Mutating a nanobody against a Bacillus DUF1510 protein

The starting design is a nanobody that sits against the strands of a DUF1510 domain-containing protein from Bacillus, using both its CDR loops and its framework. Structures and binding effects here are computed rather than measured, and each outcome reflects how a structure prediction model judges the interface.

Target sequence: MVKTNGNENKEEEKTVSQEKDLQTNPSWKPIGTEQGAKPEMKFKEGTIDWSEMKKAISYAVDVPESQLIFDFIGNNGNNKAYGNVRDKQNNKKYKVNIDWVENQGWKPASVQVVK

Starting nanobody: QVQLQESGGGLVQAGGSLRLSCVASGRTISSDQDVWFRQAPGKERKFVAAIAGGYTDYAESVKGRFTISRDNAKNTVHLQMNSLKPEDTAVYYCHSEDIFSFDHYWGKGTQVTVSS

Folding the sequences together gives this model.
């Protein structure tokens, strides 16, 4: 096991909210892309970036896009994005992290249910 | 209510350094992620650097030259910018998220101008 002094002790360091409610799914796959090797990272409705990010977020939470309110989609790393979404039916809130996979599109990285 | 204020911008010659600060007022300690963005005239706002817990990430164009850090005692995020280039000229914005409310906060921006 190769680690720094902090990796084993951190359990990904319990910050305020991420680790307690964080869900990952080893079966998640990239959703495909029409963009190629890298995303353009355009956070504007009507772009291919926008539609693919919404698709990945919807897939991550297993809630149809039409049932979600996308409160925010943002850039939080090099080829990393996230969404704050709410389910219209039950008002559950999610923060969804997605990571780009070269030539394969956005892949869910984590889902956090937010109270 | 939370307000973010950037400081530390200014005019600097290419090759020089600046240190930006972003201070939150109205105090929140639930910010899990802080991000610097920049916006050049006529262009979209672009990611520069992020810090969350023990991880940092940088746009490729600034990697190795910029360092993001956080002073939790002062509720302040810093961006150390070294080896500045004219293409770093932009208004720099800090951004913070309150994960519990889904509120997002932006500073008003600080101008960085790098002369050749």
């Amino acid at each position: 096991m190769v680690k720094t002094n902090g990796n084993e002790n951190k359990e990904e360091e319990k910050t305020v909210s991420q680790e307690k409610d964080l869900q990952t799914n080893p079966s998640w796959k990239p959703i495909g892309t029409e963009q190629g090797a890298k995303p353009e990272m355009k956070f504007k409705e009507g772009t291919i970036d926008w539609s693919e990010m919404k698709k990945a977020i919807s897939y991550a939470v297993d809630v149809p896009e039409s049932q979600l309110i996308f409160d925010f989609i943002g850039n939080n790393g090099n080829n990393k994005a996230y969404g704050n979404v709410r389910d219209k039916q039950n008002n559950k809130k999610y923060k969804v992290n997605i990571d780009w996979v070269e030539n394969q599109g956005w892949k869910p990285a984590s889902v956090q249910v937010v109270k | 209510q939370v307000q973010l204020q950037e400081s530390g911008g200014g005019l600097v010659q290419a090759g020089g350094s600046l240190r930006l600060s972003c201070v939150a007022s109205g105090r929140t300690i639930s910010s899990d992620q802080d991000v610097w963005f920049r916006q050049a005239p006529g262009k979209e706002r672009k990611f520069v650097a992020a810090i969350a817990g023990g991880y940092t990430d940088y746009a490729e164009s600034v990697k190795g030259r910029f360092t993001i850090s956080r002073d939790n005692a002062k509720n302040t995020v810093h961006l150390q910018m070294n080896s500045l280039k004219p293409e770093d000229t932009a208004v720099y914005y800090c951004h913070s998220e309150d994960i519990f409310s889904f509120d997002h906060y932006w500073g008003k921006g600080t101008q960085v101008t790098v002369s050749s």

Numbering runs sequentially along each chain, without an antibody scheme. The nanobody's CDR3 lies across the target's Asp71, Phe72, Tyr82, Asn84, Val85, Lys93, Lys95 and Val114. Gln33 in CDR1 reaches the target's Asn76, Tyr82 and Lys95, while framework residues Phe37 and Phe47, with Asp57 in CDR2, cover the target from Asn75 to Asn78. Each step mutates the running best, initially this design, and is compared with it.

Q: Tyr55 in CDR2 only grazes the target's Asn76. What does Y55W do?

A: It is predicted to bind worse, so Tyr55 stays. Tryptophan also just grazes Asn76, and the pose shifts: the nanobody's Tyr58 gains a backbone hydrogen bond to the target's Asn78, while Gln33 loses its bond to Asn76. The larger ring seems to disturb the fit without adding useful contact.

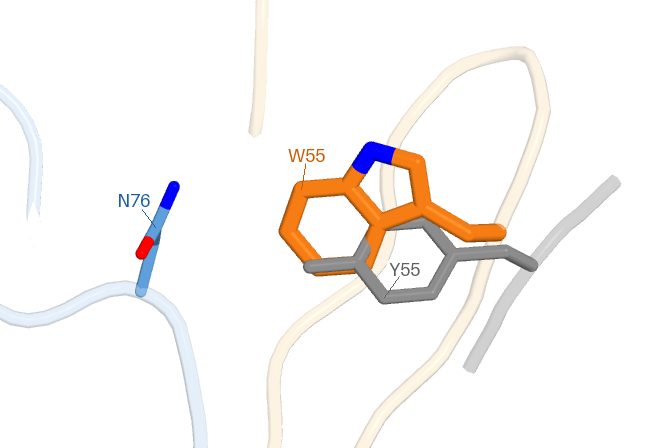
Y55W near Asn76, with the old side chain in gray, the new one in orange and target residues in blue. Only one of the repeated predictions is pictured each time, with dashes for its possible hydrogen bonds; the text goes by what most predictions agree on, which may be fewer bonds.

Q: Asp32 in CDR1 has no consistent contact with the target. How does D32K fare?

A: Predicted affinity falls sharply, and Asp32 is kept. The model cannot place the variant reliably. No lost contact explains this, though reversing the charge might unsettle the loop.

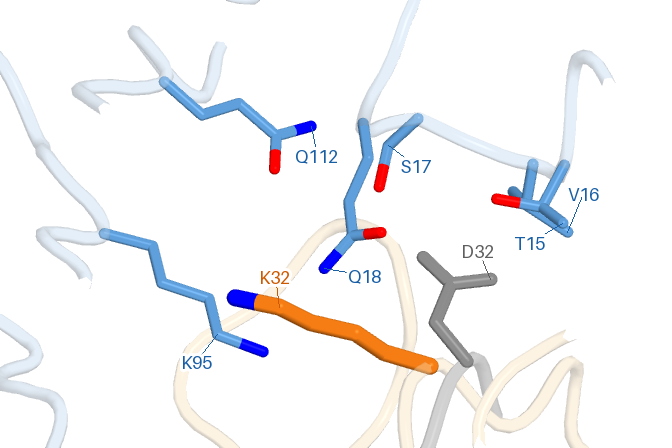
D32K laid onto the earlier pose, with target residues including Gln18, Lys95 and Gln112.

Q: Ile99 in CDR3 rests against the target's Lys95 and Val114. What about I99Q?

A: It ranks far lower and is dropped. Its position on the target becomes uncertain. Valine and the carbon stem of lysine offer a nonpolar surface, which probably suits a polar amide poorly.

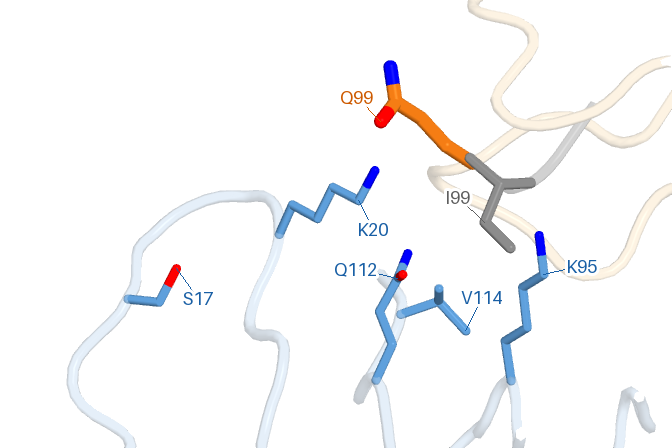
I99Q with target residues including Lys95, Gln112 and Val114.

Q: Phe100 in CDR3 brushes the target's Lys93, Val114 and Lys115. What follows from F100D?

A: The predicted effect is strongly negative, so Phe100 remains. No dependable binding mode emerges, even with lysines nearby to complement the acid. The ring may matter more than its light contacts suggest.

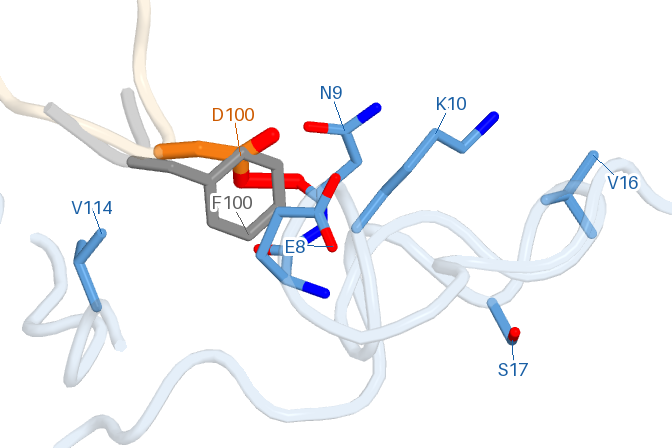
F100D with target residues including Val16, Ser17 and Val114.

Q: Glu97 in CDR3 hydrogen-bonds to the target's Asn84 and lies along Lys95, forming a salt bridge with it. How does E97P compare?

A: It is predicted to bind far worse and is discarded. The complex has no well-defined arrangement. Proline can supply neither side-chain bond, and its constrained backbone may also distort CDR3.

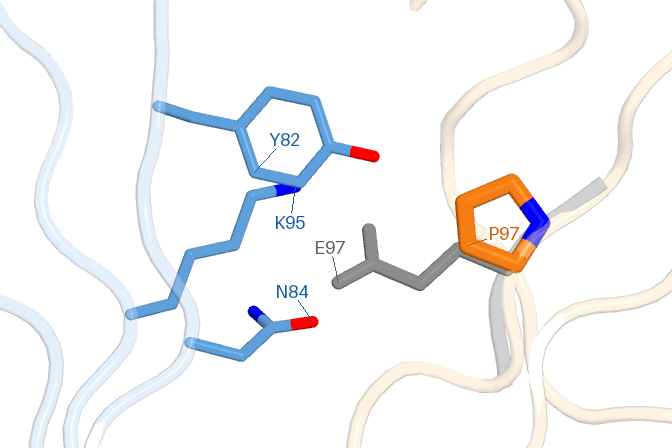
E97P laid onto the earlier pose, beside the target's Tyr82, Asn84 and Lys95.

Q: Back at Phe100, with its light contacts to the target's Lys93, Val114 and Lys115, what does F100I do?

A: Predicted affinity drops steeply, leaving the starting design as the running best. Placement is again unreliable. Since both isoleucine and aspartate fare badly, hydrophobicity alone seems insufficient, and the ring's size or shape may support the loop.

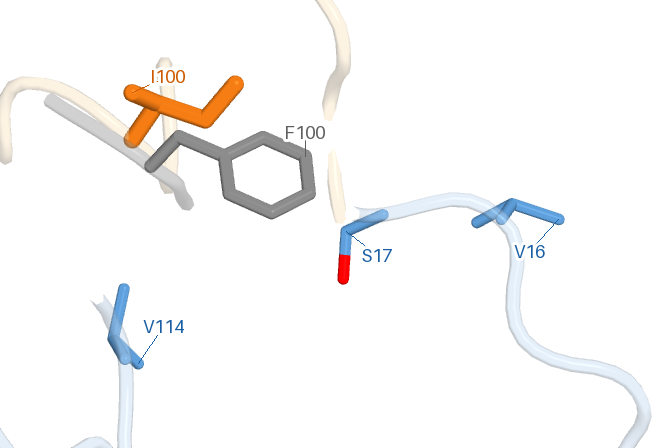
F100I with the target's Val16, Ser17 and Val114.

Q: Gln33 in CDR1 hydrogen-bonds to the target's Asn76 and Lys95 and sits against Asn76 and Tyr82. What happens with Q33R?

A: The mutation is predicted to diminish binding greatly and is set aside. The model finds no convincing fit. Arginine's side chain cannot accept a hydrogen bond as glutamine's can, and it would likely bring positive charge close to Lys95.

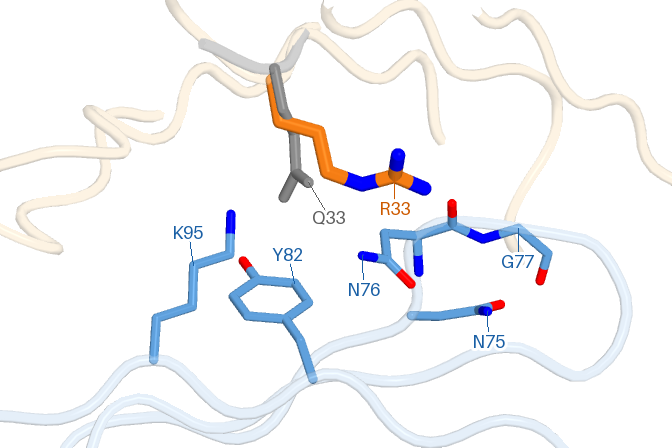
Q33R laid onto the earlier pose, with target residues including Asn76, Tyr82 and Lys95.

Q: Ser101 in CDR3 makes only glancing contact with the target's Lys93. How does S101Y fare?

A: It is predicted to boost binding and becomes the running best. Tyrosine also only skims Lys93, so the contacts do not explain the gain. The bulkier residue may help steady CDR3.

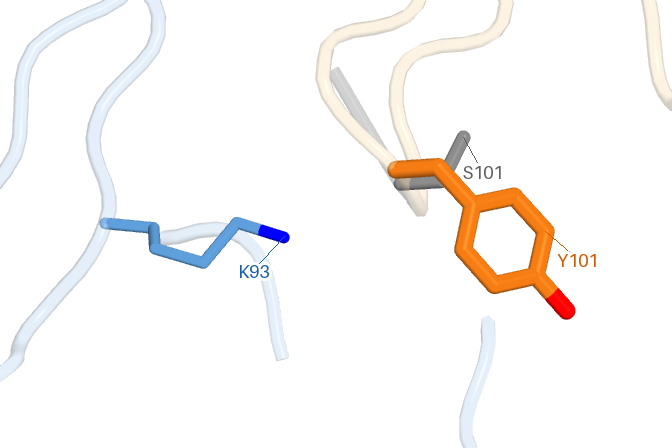
S101Y beside the target's Lys93.

Q: Gln33 now hydrogen-bonds to the target's Tyr82 as well as Asn76 and Lys95, and still nestles against Asn76 and Tyr82. What about Q33L?

A: It ranks far lower, so Gln33 stays. The pose cannot be trusted. Leucine is about as bulky as glutamine but has no side-chain hydrogen bonding, which suggests that filling the space is not enough.

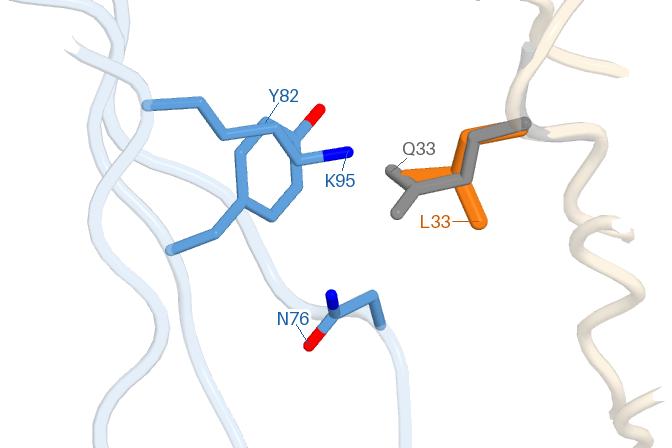
Q33L laid onto the earlier pose, beside the target's Asn76, Tyr82 and Lys95.

Q: His95, at the base of CDR3, leans on the target's Phe72. What does H95F do?

A: The predicted effect is strongly negative, and histidine is retained. No clear docking arrangement results. Although two phenyl rings can pair well, this spot may need histidine's smaller size or polar nitrogens.

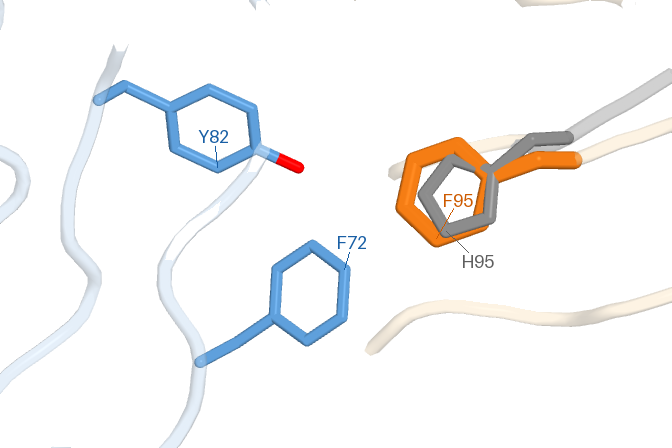
H95F with the target's Phe72 and Tyr82.

Q: Ile99 still rests against the target's Lys95 and Val114. How does I99L compare?

A: Predicted affinity rises, and Leu99 joins Tyr101 in the running best. Leucine keeps both contacts while the pose shifts. In CDR2, Tyr55 gains a hydrogen bond to the target's Lys80, and Asp57 gains a salt bridge to Lys80 and a hydrogen bond to Asn78. Gln33 gives up its close fit against Asn76 and all contact with Tyr82. Unlike glutamine, leucine keeps position 99 nonpolar, and its different branching may let the nanobody settle where CDR2 engages more fully.

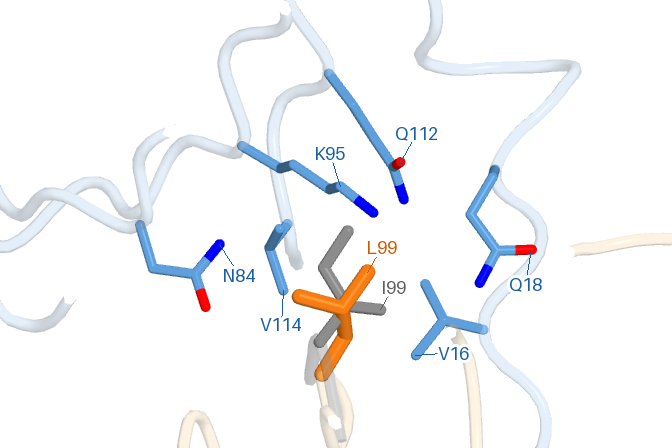
I99L with the old binder laid onto the new pose, near target residues including Asn84, Lys95 and Val114.

Q: Ile29 in CDR1 makes no lasting contact with the target. What follows from I29L?

A: It is predicted to bind far worse and is not carried forward. The model is unsure where the nanobody sits. Contacts offer no explanation, but isoleucine's shape may help organize CDR1.

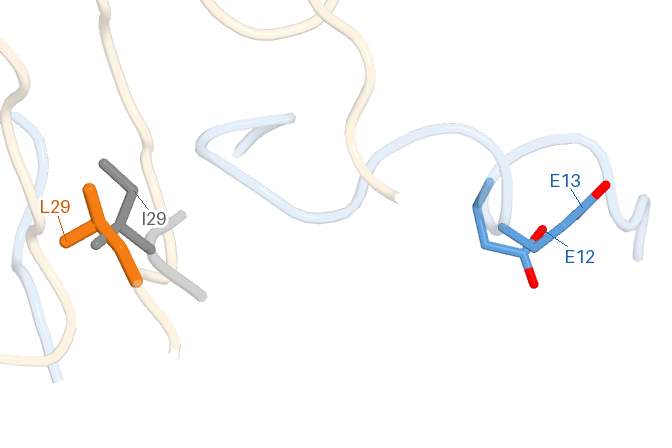
I29L with the target's Glu12 and Glu13.

Q: Asp32 still lacks a regular partner on the target. What happens with D32R?

A: Predicted affinity falls a long way, so Asp32 remains. As with lysine, no reliable pose appears. The loop may need aspartate itself or tolerate positive charge poorly, and these variants cannot distinguish the two.

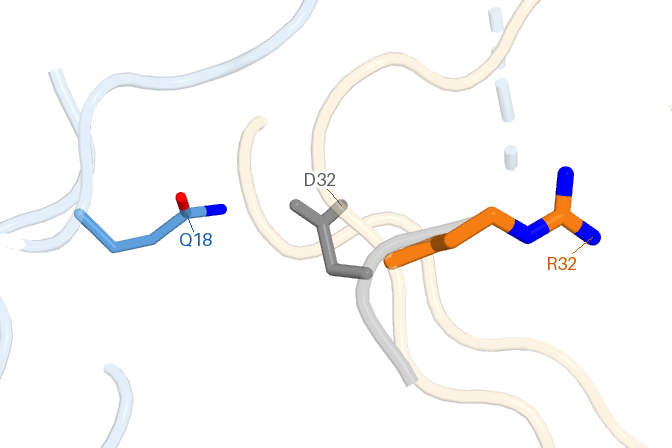
D32R laid onto the earlier pose, with the target's Gln18.

Q: Glu97 retains its hydrogen bond to the target's Asn84 and its close contact and salt bridge with Lys95. How does E97Q fare?

A: It ranks far lower, and Glu97 is kept. The binding mode is left unresolved. Glutamine preserves size and can hydrogen-bond but, like proline, lacks the charge, which points to the salt bridge as a likely anchor.

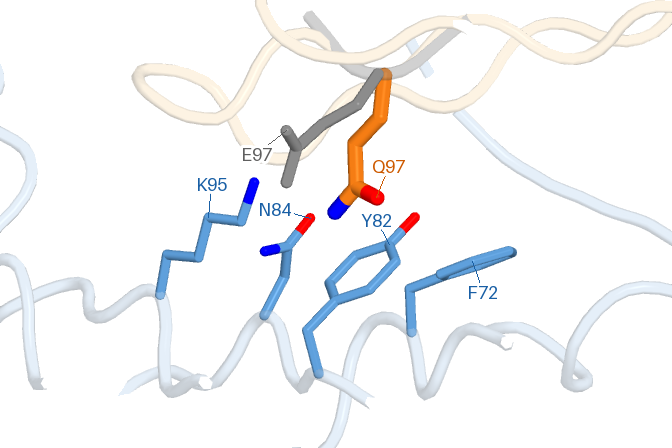
E97Q laid onto the earlier pose, with the target's Phe72, Tyr82, Asn84 and Lys95.

Q: In the running best, Gln33 hydrogen-bonds to the target's Asn76 and Lys95. What does Q33A do?

A: It is predicted to diminish binding severely and is dropped. The nanobody has no assured placement. Arginine, leucine and alanine differ widely, yet all lack glutamine's amide, whose ability to both donate and accept hydrogen bonds probably matters here.

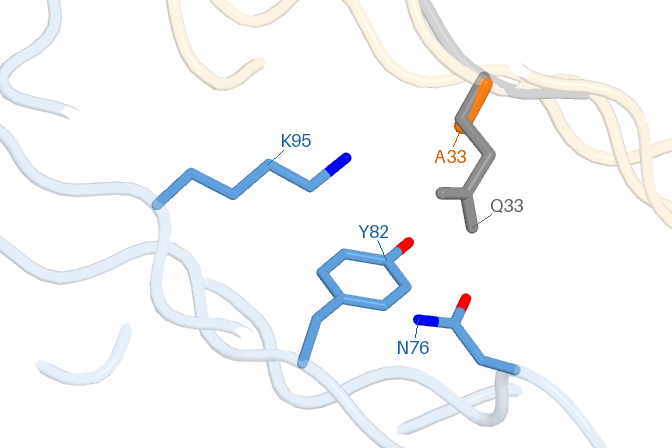
Q33A laid onto the earlier pose, beside the target's Asn76, Tyr82 and Lys95.

Q: Ile29 remains without a consistent target contact. What about I29K?

A: The predicted effect is strongly negative, so Ile29 stays. Lysine finds no regular partner either, and the pose shifts. The nanobody's Glu97 gains contact with the target's Tyr82, but Phe102 leaves Val114, and framework Glu44 loses a salt bridge it had with the target's Lys42. As with leucine, an indirect effect through CDR1's shape is plausible.

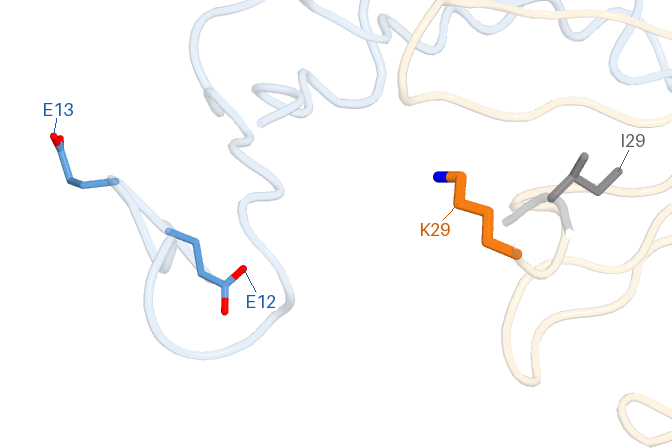
I29K with the target's Glu12 and Glu13.

Q: His104 in CDR3 sits against the target's Phe72 and Tyr82 and hydrogen-bonds to Asn84. How does H104E compare?

A: It is predicted to bind far worse, and His104 is retained. The model settles on no credible arrangement. Glutamate can accept hydrogen bonds, but a charged group with no ring is probably a poor partner for the aromatic pair.

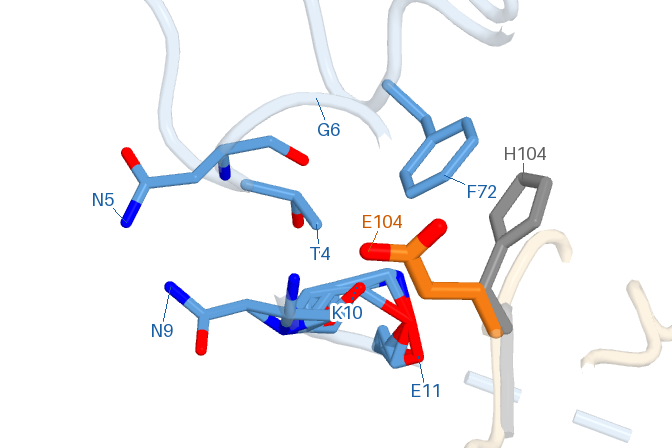
H104E laid onto the earlier pose, with target residues including Lys10, Glu11 and Phe72.

Q: Phe102 in CDR3 lies against the target's Asp71, Asn84, Val85, Arg86, Lys93 and Val114. What follows from F102Q?

A: It ranks far lower, leaving the running best unchanged. The nanobody takes a different pose, in which glutamine touches and hydrogen-bonds to the target's Lys42. The ring's broad nonpolar surface probably helps hold CDR3 at its original site.

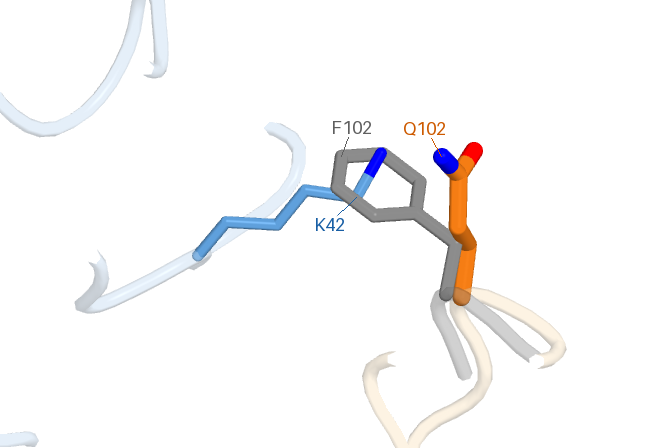
F102Q with the old binder laid onto the new pose, beside the target's Lys42.

The best design overall carries I99L and S101Y. It ranks far higher than the start in predicted binding, and its modelled interface is moderately confident.

Final nanobody: QVQLQESGGGLVQAGGSLRLSCVASGRTISSDQDVWFRQAPGKERKFVAAIAGGYTDYAESVKGRFTISRDNAKNTVHLQMNSLKPEDTAVYYCHSEDLFYFDHYWGKGTQVTVSS

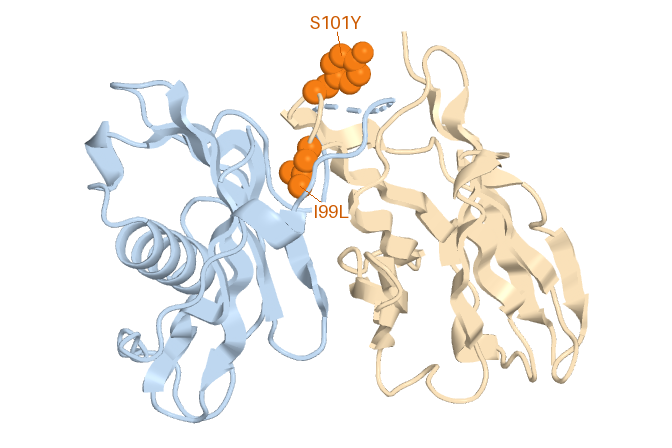
The final complex, with the target in pale blue, the nanobody in pale orange and the side chains changed by I99L and S101Y as orange spheres.

Against this target, the predictions favor a nanobody with an acid at 97 for the target's Lys95 and Asn84, and glutamine's amide at 33 for Asn76 and Lys95. They favor phenylalanine at 102 in the patch around the target's Val85 and Val114, histidines at 95 and 104 against Phe72, and a nonpolar side chain at 99, with leucine ahead of isoleucine. Tyr101 is preferred to serine for reasons that remain unclear. The nanobody's Tyr55, Asp57 and Tyr58 add polar links to the target's Lys80 and Asn78, with Phe37, Glu44 and Phe47 contributing from the framework, though of these only Tyr55 is tested.

The predictions argue against removing the charge at 97 or the amide at 33, putting polar replacements at 99 or 102, placing an acid at 104, or enlarging the rings at 55 or 95. They also favor keeping Ile29, Asp32 and Phe100, which make little direct contact yet tolerate none of the replacements tried.